# Reading a nanobody interface on a cyanobacterial transposase

The starting design is a nanobody (VHH) that sets all three CDR loops against a transposase family protein from Cyanophyceae, possibly a single domain of it. All structures and binding effects here are computed, and none should be taken as an experimental result.

Target sequence: MTYEQVKSLKSEDFKRLCGVRPDTFNEMLEVVRSLHRTKQKTGRPGKLSLEDQLLMTLEYWREYRTYFHIGQSWGVNESTAYRIIRKIEDTLTKSAYLLFFG

Starting nanobody: QVQLVETGGGLVQPGGSLRLSCTASGFPFRIFNMNWVRQAPGKGLEWLSSINFFFGTTTYADSVKGRFTISRDNAKNTLYLQMNSLQPDDTAVYFCARNARLSPGSELDYWGQGTQVTVSS

Modelled complex:
């Protein structure tokens, strides 16, 4: 499920599909944006937005899935899924967000 | 150094209860999925339970579901296993172990020394 598909859902449905409430998602997204000085550009076909990259990472943290399976569900190859997820993880760790979450 | 130290093992009677603790040091405990695994005498390793670092969801092997409860206290860097309705075949060395990556499906990279649990009349 891409961000465009879920962004307008009620809070409860967003949480059921994405794993977090919209407020938590937006908080995490702002951390990711603030540490990536380069804005994610308007969508070129086949390029995942920062919102989609965060959704992919939450899926990886929640599900018993490999980078290969994540890549298949998001239309990217395994190495691309790996790089995206590692980037988001590193960003959230550098910001200390994960160390203070909760 | 990554260290995991299990405590709370011992001798209990069938039907009894026991609570294991695993104290972590040398890594940021709160951002790791954690697991309990046991090894009965003469047998291989049996995965028992996991707790997700971010979502807090728990999973259990069928052999212990309903009897064992995994939990964690991130402020104390401690993982717990509450074991109820213990039977002789629960006799084993119990290990805590962490996942290598933030996915719950990743391999277990660091293990404690284990604590002995013996269920005998």
């Amino acid at each position: 499920m891409t961000y465009e598909q879920v962004k307008s859902l009620k809070s409860e449905d967003f949480k059921r599909l994405c794993g977090v409430r919209p407020d938590t998602f937006n908080e995490m997204l702002e951390v990711v944006r603030s540490l990536h000085r380069t804005k994610q550009k308007t969508g070129r076909p086949g390029k995942l937005s920062l919102e989609d990259q965060l959704l992919m990472t939450l899926e990886y943290w929640r599900e018993y899935r490999t980078y290969f399976h994540i890549g298949q569900s998001w239309g990217v190859n395994e190495s691309t899924a790996y790089r995206i997820i590692r980037k988001i993880e590193d960003t959230l760790t550098k910001s200390a967000y994960l160390l203070f979450f909760g | 150094q990554v260290q995991l130290v299990e405590t709370g093992g011992g001798l209990v009677q069938p039907g009894g209860s026991l609570r294991l603790s695993c104290t972590a040091s040398g890594f940021p405990f709160r951002i790791f999925n954690m697991n309990w695994v046991r090894q009965a005498p003469g047998k291989g390793l049996e995965w028992l339970s996991s707790i997700n670092f971010f979502f807090g969801t728990t999973t259990y092997a069928d052999s212990v579901k309903g009897r064992f409860t995994i939990s964690r206290d991130n402020a104390k860097n401690t993982l717990y296993l509450q074991m109820n309705s213990l039977q002789p075949d629960d006799t084993a060395v119990y290990f805590c172990a962490r996942n290598a990556r933030l996915s719950p499906g990743s391999e277990l990279d660091y293990w404690g020394q284990g604590t002995q649990v013996t269920v005998s009349s």

Numbering runs sequentially along each chain, with no antibody scheme applied. CDR2 lays Phe53, Phe54 and Phe55 over a largely hydrophobic surface around target Trp61. CDR1 meets target Leu98, Leu99 and Phe101, while CDR3 stretches from target Tyr64 across to Arg86 and Glu89. Each mutant is compared with the parent, meaning the best design so far, and a mutation is carried forward only if it ranks higher.

## CDR3 and the CDR2 aromatic patch

The p.Gly105Met mutant ranks lower than the parent. This CDR3 glycine only grazes target Tyr64, whereas methionine rests against both Tyr60 and Tyr64. In exchange, binder Thr59 loses its hydrogen bond to target Tyr64, and binder Leu102 and Ser103 come off target Trp61 and Tyr60, respectively. The added bulk seems to displace more useful contacts than it makes.

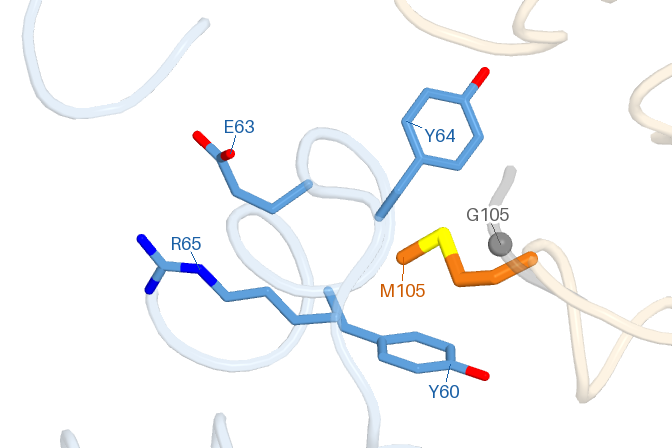
p.Gly105Met near target Tyr60 and Tyr64, with the old side chain in gray, the new one in orange and target residues in blue. In every panel, a dashed line is a polar contact in that particular model; only those that persist from model to model count as bonds in the text.

Also in CDR3, p.Arg101Ile is predicted to be severely damaging. The binder's arginine lies close to target Arg86, so removing one of two positive charges might look helpful. Yet the isoleucine mutant cannot be placed reliably on the target, and the parent's contacts do not explain why.

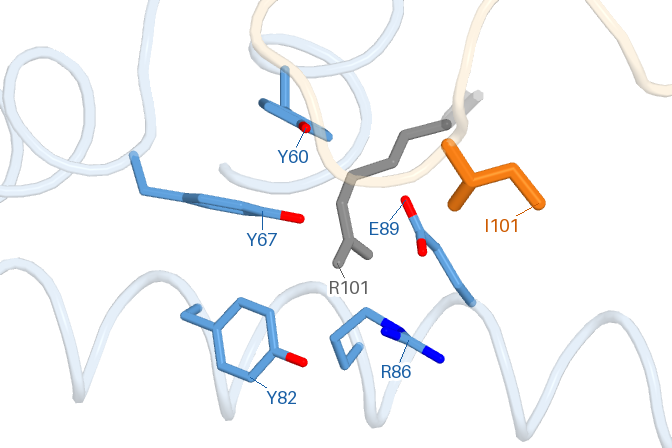
p.Arg101Ile overlaid on the parent's pose, near target Tyr60, Arg86 and Glu89.

With p.Leu102Phe, predicted affinity rises. The CDR3 leucine sits against target Trp61 and Glu89, and phenylalanine keeps both while also reaching Leu98. A broader, flat ring probably covers this helical surface more fully. This mutant becomes the parent.

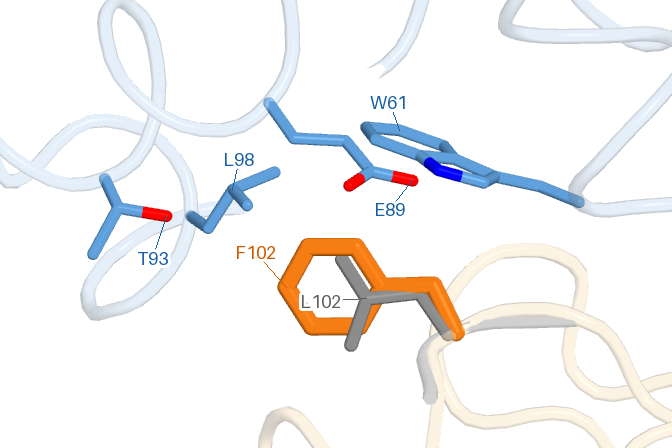
p.Leu102Phe among target Trp61, Glu89, Thr93 and Leu98.

In CDR2, p.Phe54Ile makes the nanobody far less likely to bind, by the model. Binder Phe54 nestles among target Val20, Met28, Leu58, Trp61, Leu98 and Phe101, a hydrophobic pocket assembled from distant parts of the chain. With isoleucine, no dependable binding arrangement emerges. A smaller, branched side chain presumably cannot span the pocket as the ring does.

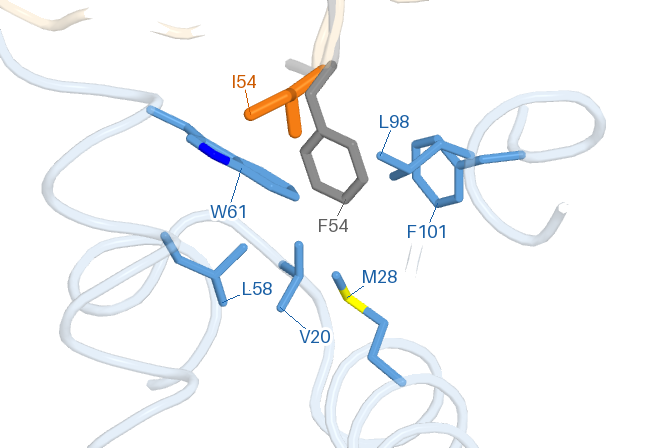
p.Phe54Ile overlaid on the parent's pose, among target Val20, Met28, Leu58 and Trp61.

The CDR3 mutation p.Pro104Asn is expected to reduce affinity. Proline lies against target Trp61, Glu63 and Tyr64. Asparagine instead meets target Thr66 and Tyr67, hydrogen bonding to the Tyr67 backbone and to Glu78. The nanobody moves, and binder Arg101 gains a salt bridge to target Glu89, but binder Phe102 leaves target Trp61 and Leu98. The new polar contacts apparently do not repay the lost packing.

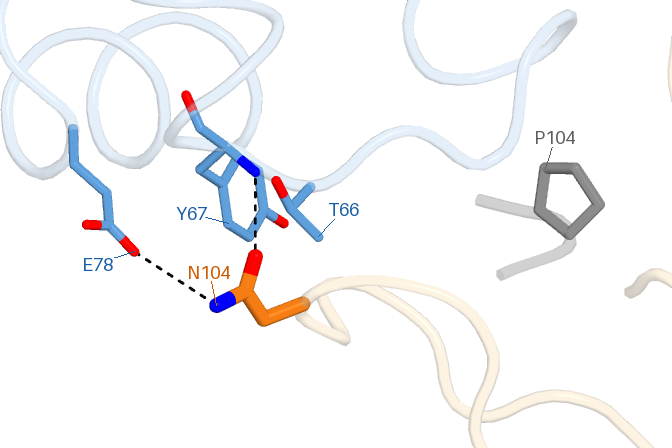
p.Pro104Asn near target Thr66, Tyr67 and Glu78, with the parent overlaid on the mutant's pose.

## The CDR1 edge and the neighbouring loops

Predicted affinity falls sharply with p.Pro28Asp. This CDR1 proline just brushes target Leu99, and aspartate finds no lasting partner. The binder settles differently, making new CDR3 contacts but losing the hydrogen bond from its Arg30 to the target Phe101 backbone. Binder Phe55 and Phe102 also part from target Leu58 and Trp61, respectively. A charged group is probably a poor neighbour for the target's leucine.

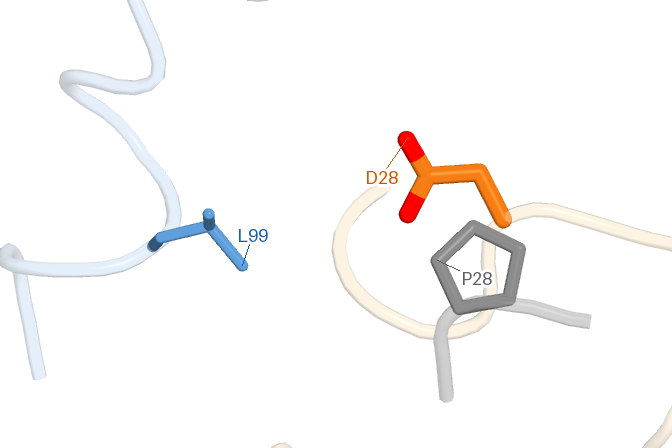
p.Pro28Asp beside target Leu99.

The p.Arg101Lys mutant ranks far lower. Where the CDR3 arginine sits near target Arg86, lysine forms a salt bridge with target Glu89. That looks attractive locally, but the pose changes: binder Phe102 trades target Trp61 and Leu98 for Arg86, and binder Ser103 loses target Tyr60. Positive charge alone seems insufficient, so arginine's reach or flat guanidinium group may matter.

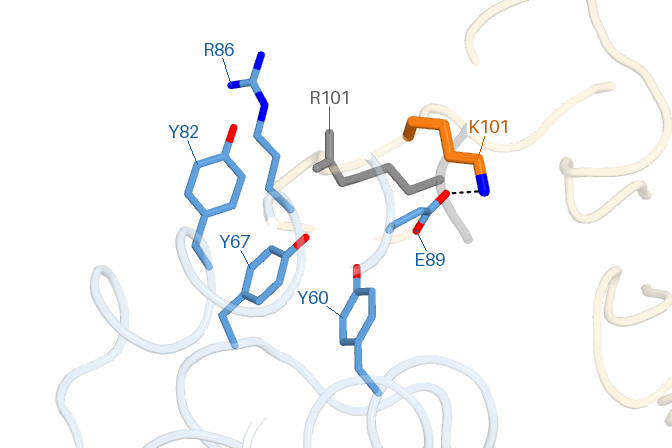
p.Arg101Lys near target Tyr60, Arg86 and Glu89.

Back in CDR2, p.Phe54Tyr is predicted to be highly damaging. Tyrosine adds only a hydroxyl to the ring that occupies the target's hydrophobic pocket, yet the mutant has no trustworthy placement. A likely reading is that the pocket fits phenylalanine closely and offers the hydroxyl neither room nor a hydrogen bond to offset its burial.

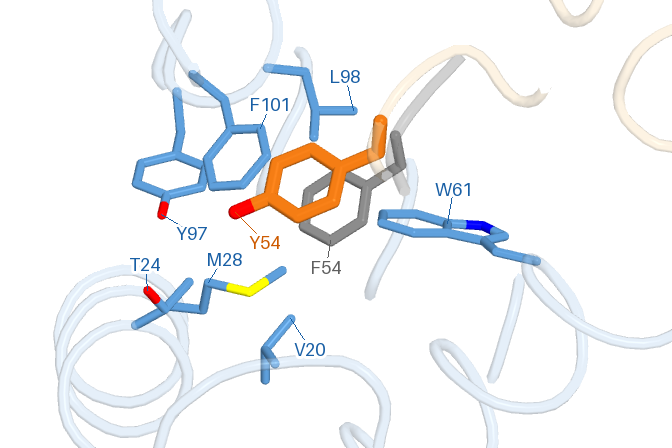
p.Phe54Tyr overlaid on the parent's pose, among target Val20, Thr24, Met28 and Trp61.

For p.Arg30Phe in CDR1, the model expects a large drop in affinity. Arginine leans on target Leu99 and Phe101 and hydrogen bonds to the latter's backbone. Phenylalanine touches target Leu98 and Leu99, but its ring cannot supply that bond. The nanobody shifts, and its Phe102 leaves target Trp61, Glu89 and Leu98 for Arg86. A polar anchor in CDR1 may therefore help keep CDR3 seated too.

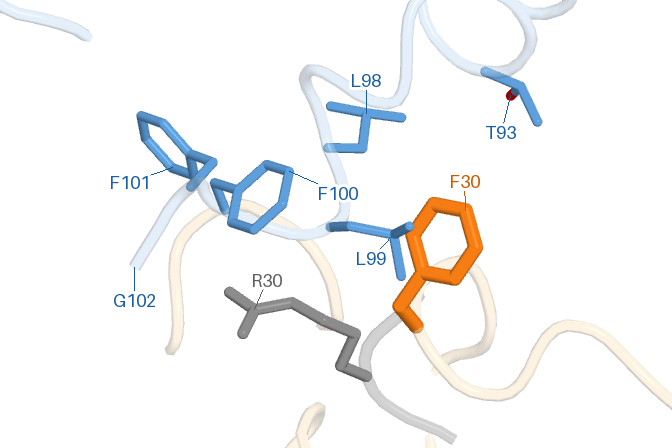
p.Arg30Phe beside target Leu98, Leu99 and Phe101.

## Target Trp61 and its surroundings

The CDR2 mutant p.Asn52His ranks lower. Histidine preserves asparagine's hydrogen bond to the backbone of target Trp61 and adds packing against that residue, but binder Pro104 loses its own contact with the same tryptophan. The larger side chain may be competing with CDR3 for limited space.

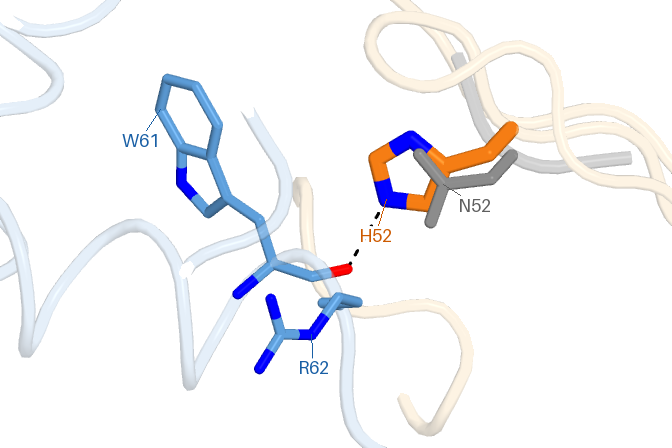
p.Asn52His next to target Trp61 and Arg62.

With p.Phe102Lys, binding is much less likely, by the model. The CDR3 ring's contacts with target Trp61, Glu89 and Leu98 disappear, and lysine lies against target Arg86 instead. Binder Arg101 gains a salt bridge to target Glu89, while binder Phe55, Ser103 and Pro104 all lose packing. Together with the leucine comparison, this suggests that the position needs hydrophobic bulk.

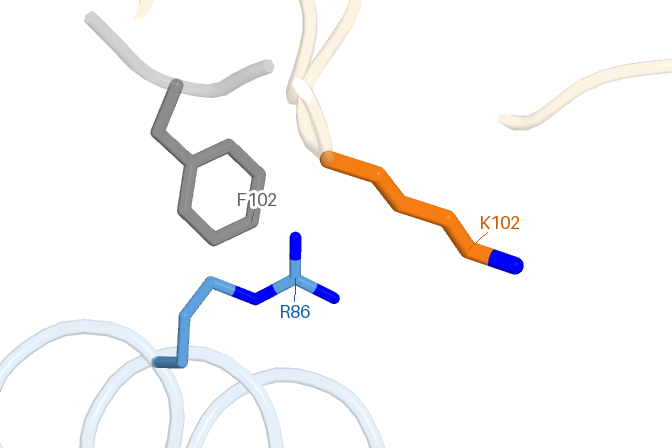
p.Phe102Lys beside target Arg86, with the parent overlaid on the mutant's pose.

In CDR1, p.Arg30Asn is expected to reduce affinity. Asparagine hydrogen bonds to the backbone of target Leu98 and Leu99, but gives up arginine's packing and its bond to target Phe101. The penalty is smaller than with phenylalanine, consistent with backbone bonding being useful here and a long donor doing it better.

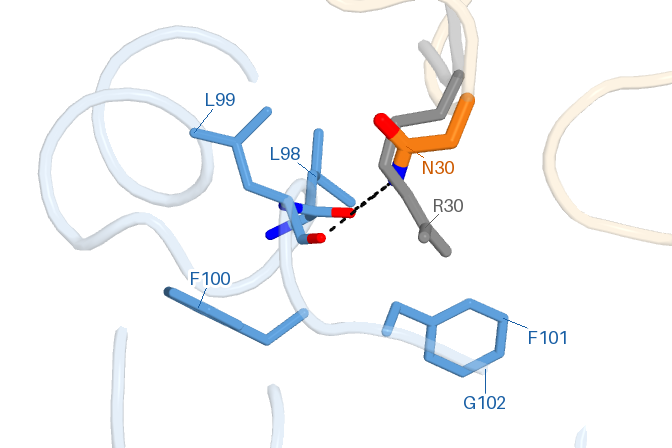
p.Arg30Asn alongside target Leu98, Leu99 and Phe101.

The p.Ser50Tyr mutant ranks far below the parent. At this CDR2 position, serine and tyrosine alike make only glancing contact with target Tyr64, so the contacts do not account for the result. The large ring might crowd the nanobody's own loops, though that is conjecture.

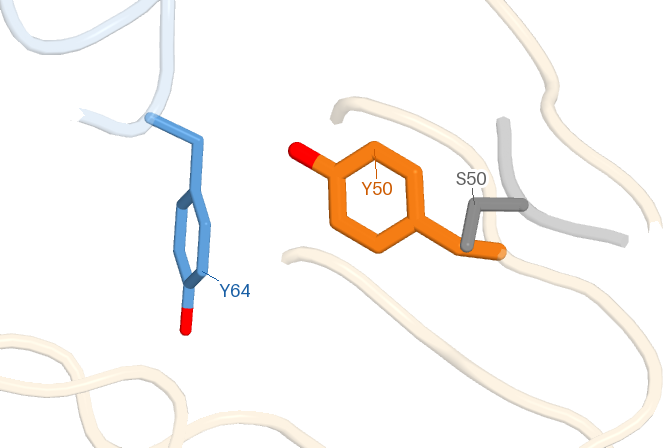
p.Ser50Tyr near target Tyr64.

Introducing p.Phe54Val makes predicted affinity fall steeply. Valine is smaller still than isoleucine and probably leaves much of the pocket between target Val20, Met28 and Trp61 empty. Again the model cannot settle on a convincing complex. With smaller aliphatic residues and a more polar aromatic all disfavored, both shape and hydrophobicity appear to count.

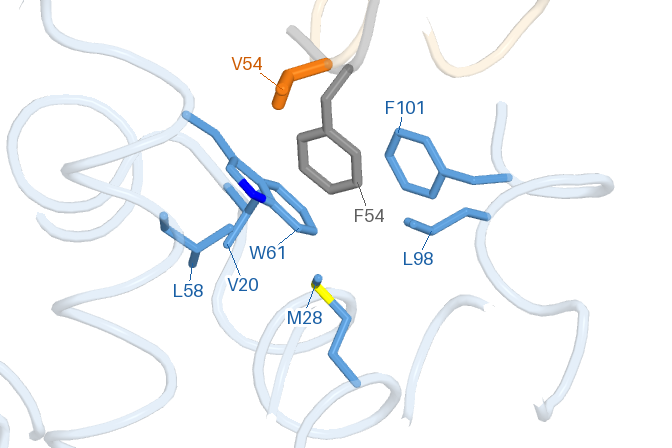
p.Phe54Val overlaid on the parent's pose, among target Val20, Met28, Leu58 and Trp61.

## The CDR1 and CDR3 flanks

The mutation p.Pro28Leu is predicted to be advantageous. Where proline hardly reaches target Leu99, leucine packs against it, and the nanobody holds its pose. Pairing two aliphatic side chains plausibly extends the hydrophobic interface at its CDR1 edge. This mutant, which also carries p.Leu102Phe, becomes the parent.

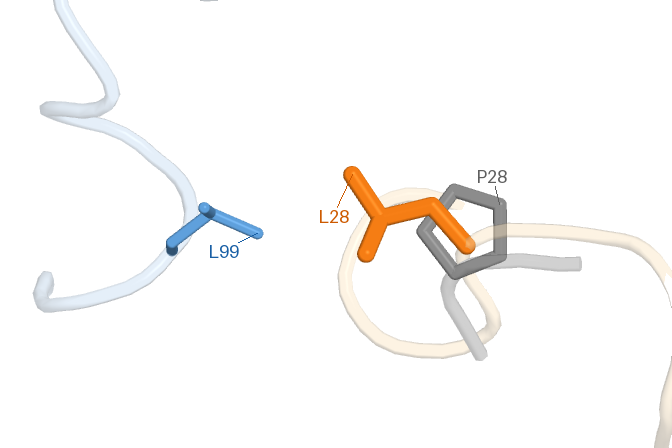
p.Pro28Leu beside target Leu99.

On this parent, p.Arg101Leu ranks much lower. Leucine removes the positive charge near target Arg86 but, like isoleucine, leaves the binding mode unresolved. Since lysine is no substitute either, arginine may be supporting the shape of CDR3 in a way that its target contacts do not reveal.

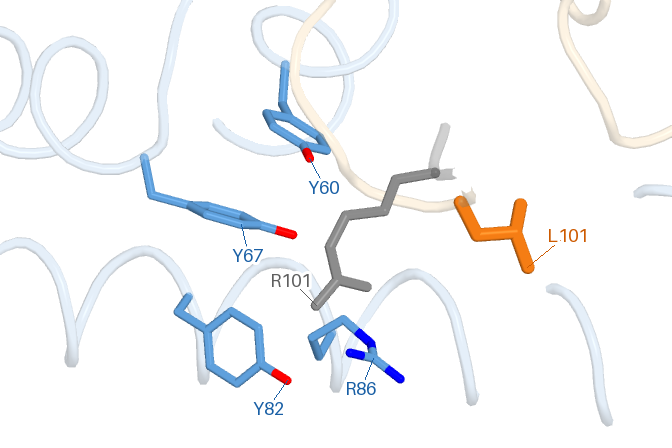
p.Arg101Leu overlaid on the parent's pose, near target Tyr60, Tyr67, Tyr82 and Arg86.

In CDR1, p.Leu28Tyr is expected to reduce affinity greatly. Tyrosine still touches target Leu99, but the nanobody repositions. Binder Asn33 replaces Thr59 as the hydrogen bond partner of target Tyr64, and binder Phe102 slips from target Trp61 to Arg86. This edge seems to suit a moderately sized aliphatic group better than a charge or a bulky ring.

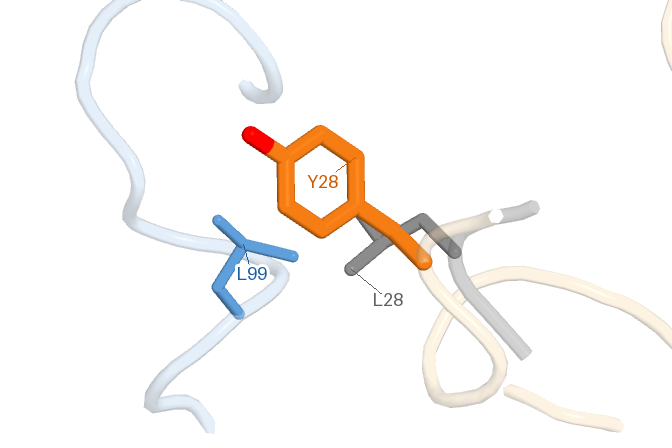
p.Leu28Tyr beside target Leu99.

The p.Arg30Met mutant is far less likely to bind, by the model. In this parent the CDR1 arginine still hydrogen bonds to the backbone of target Phe101, and with methionine no reliable complex is obtained. Methionine is long and flexible but has no side-chain donor, which supports the idea that length alone is not enough here.

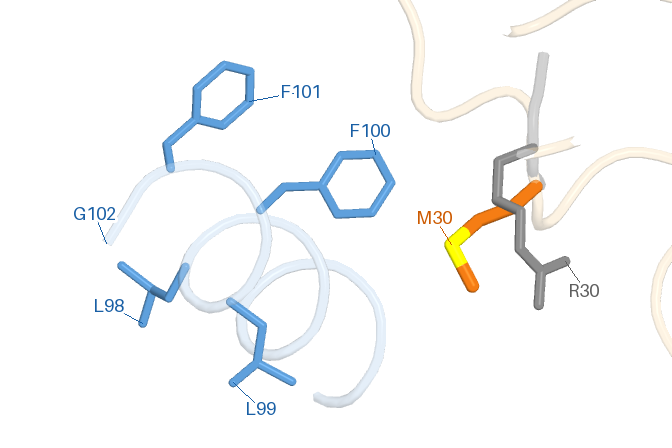
p.Arg30Met near target Leu98, Leu99 and Phe101.

## The interface as a whole

The best design is p.Pro28Leu + p.Leu102Phe. It ranks far higher than the starting nanobody, and its interface is predicted with confidence.

Final sequence: QVQLVETGGGLVQPGGSLRLSCTASGFLFRIFNMNWVRQAPGKGLEWLSSINFFFGTTTYADSVKGRFTISRDNAKNTLYLQMNSLQPDDTAVYFCARNARFSPGSELDYWGQGTQVTVSS

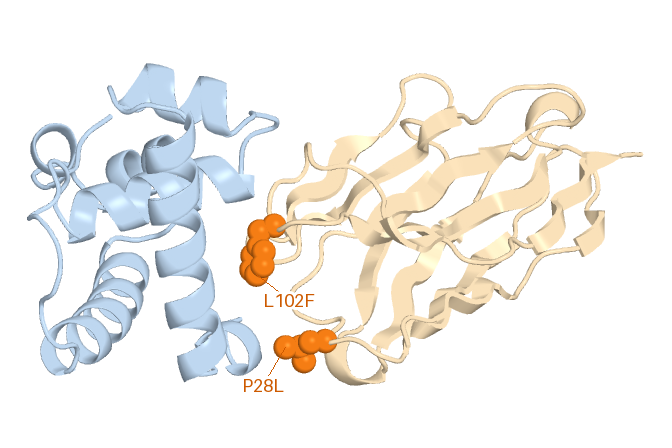
The whole final complex, with the target in pale blue, the binder in pale orange and the side chains of p.Pro28Leu + p.Leu102Phe as orange spheres.

The predictions favor a binder that covers the hydrophobic surface around target Trp61 and Leu98 with closely fitting side chains. On the binder, that means phenylalanine at 54 for the pocket, flanked by Phe53 and Phe55, another phenylalanine at 102, and leucine at 28 to meet target Leu99. Around this core, they favor binder Arg30 and Asn52 for hydrogen bonds to the target backbone, and binder Arg101 despite the like charge nearby. Binder Ser50, Pro104 and Gly105 each do better than the one replacement tried.

The changes to avoid, by the model, are a smaller or more polar residue at binder position 54, aspartate or tyrosine at 28, lysine at 102, added bulk at 50 or 105, and loss of the arginine at 30 or 101. A new salt bridge or hydrogen bond also deserves caution when it comes with binder Phe102 leaving target Trp61, because every mutant showing that trade ranks lower.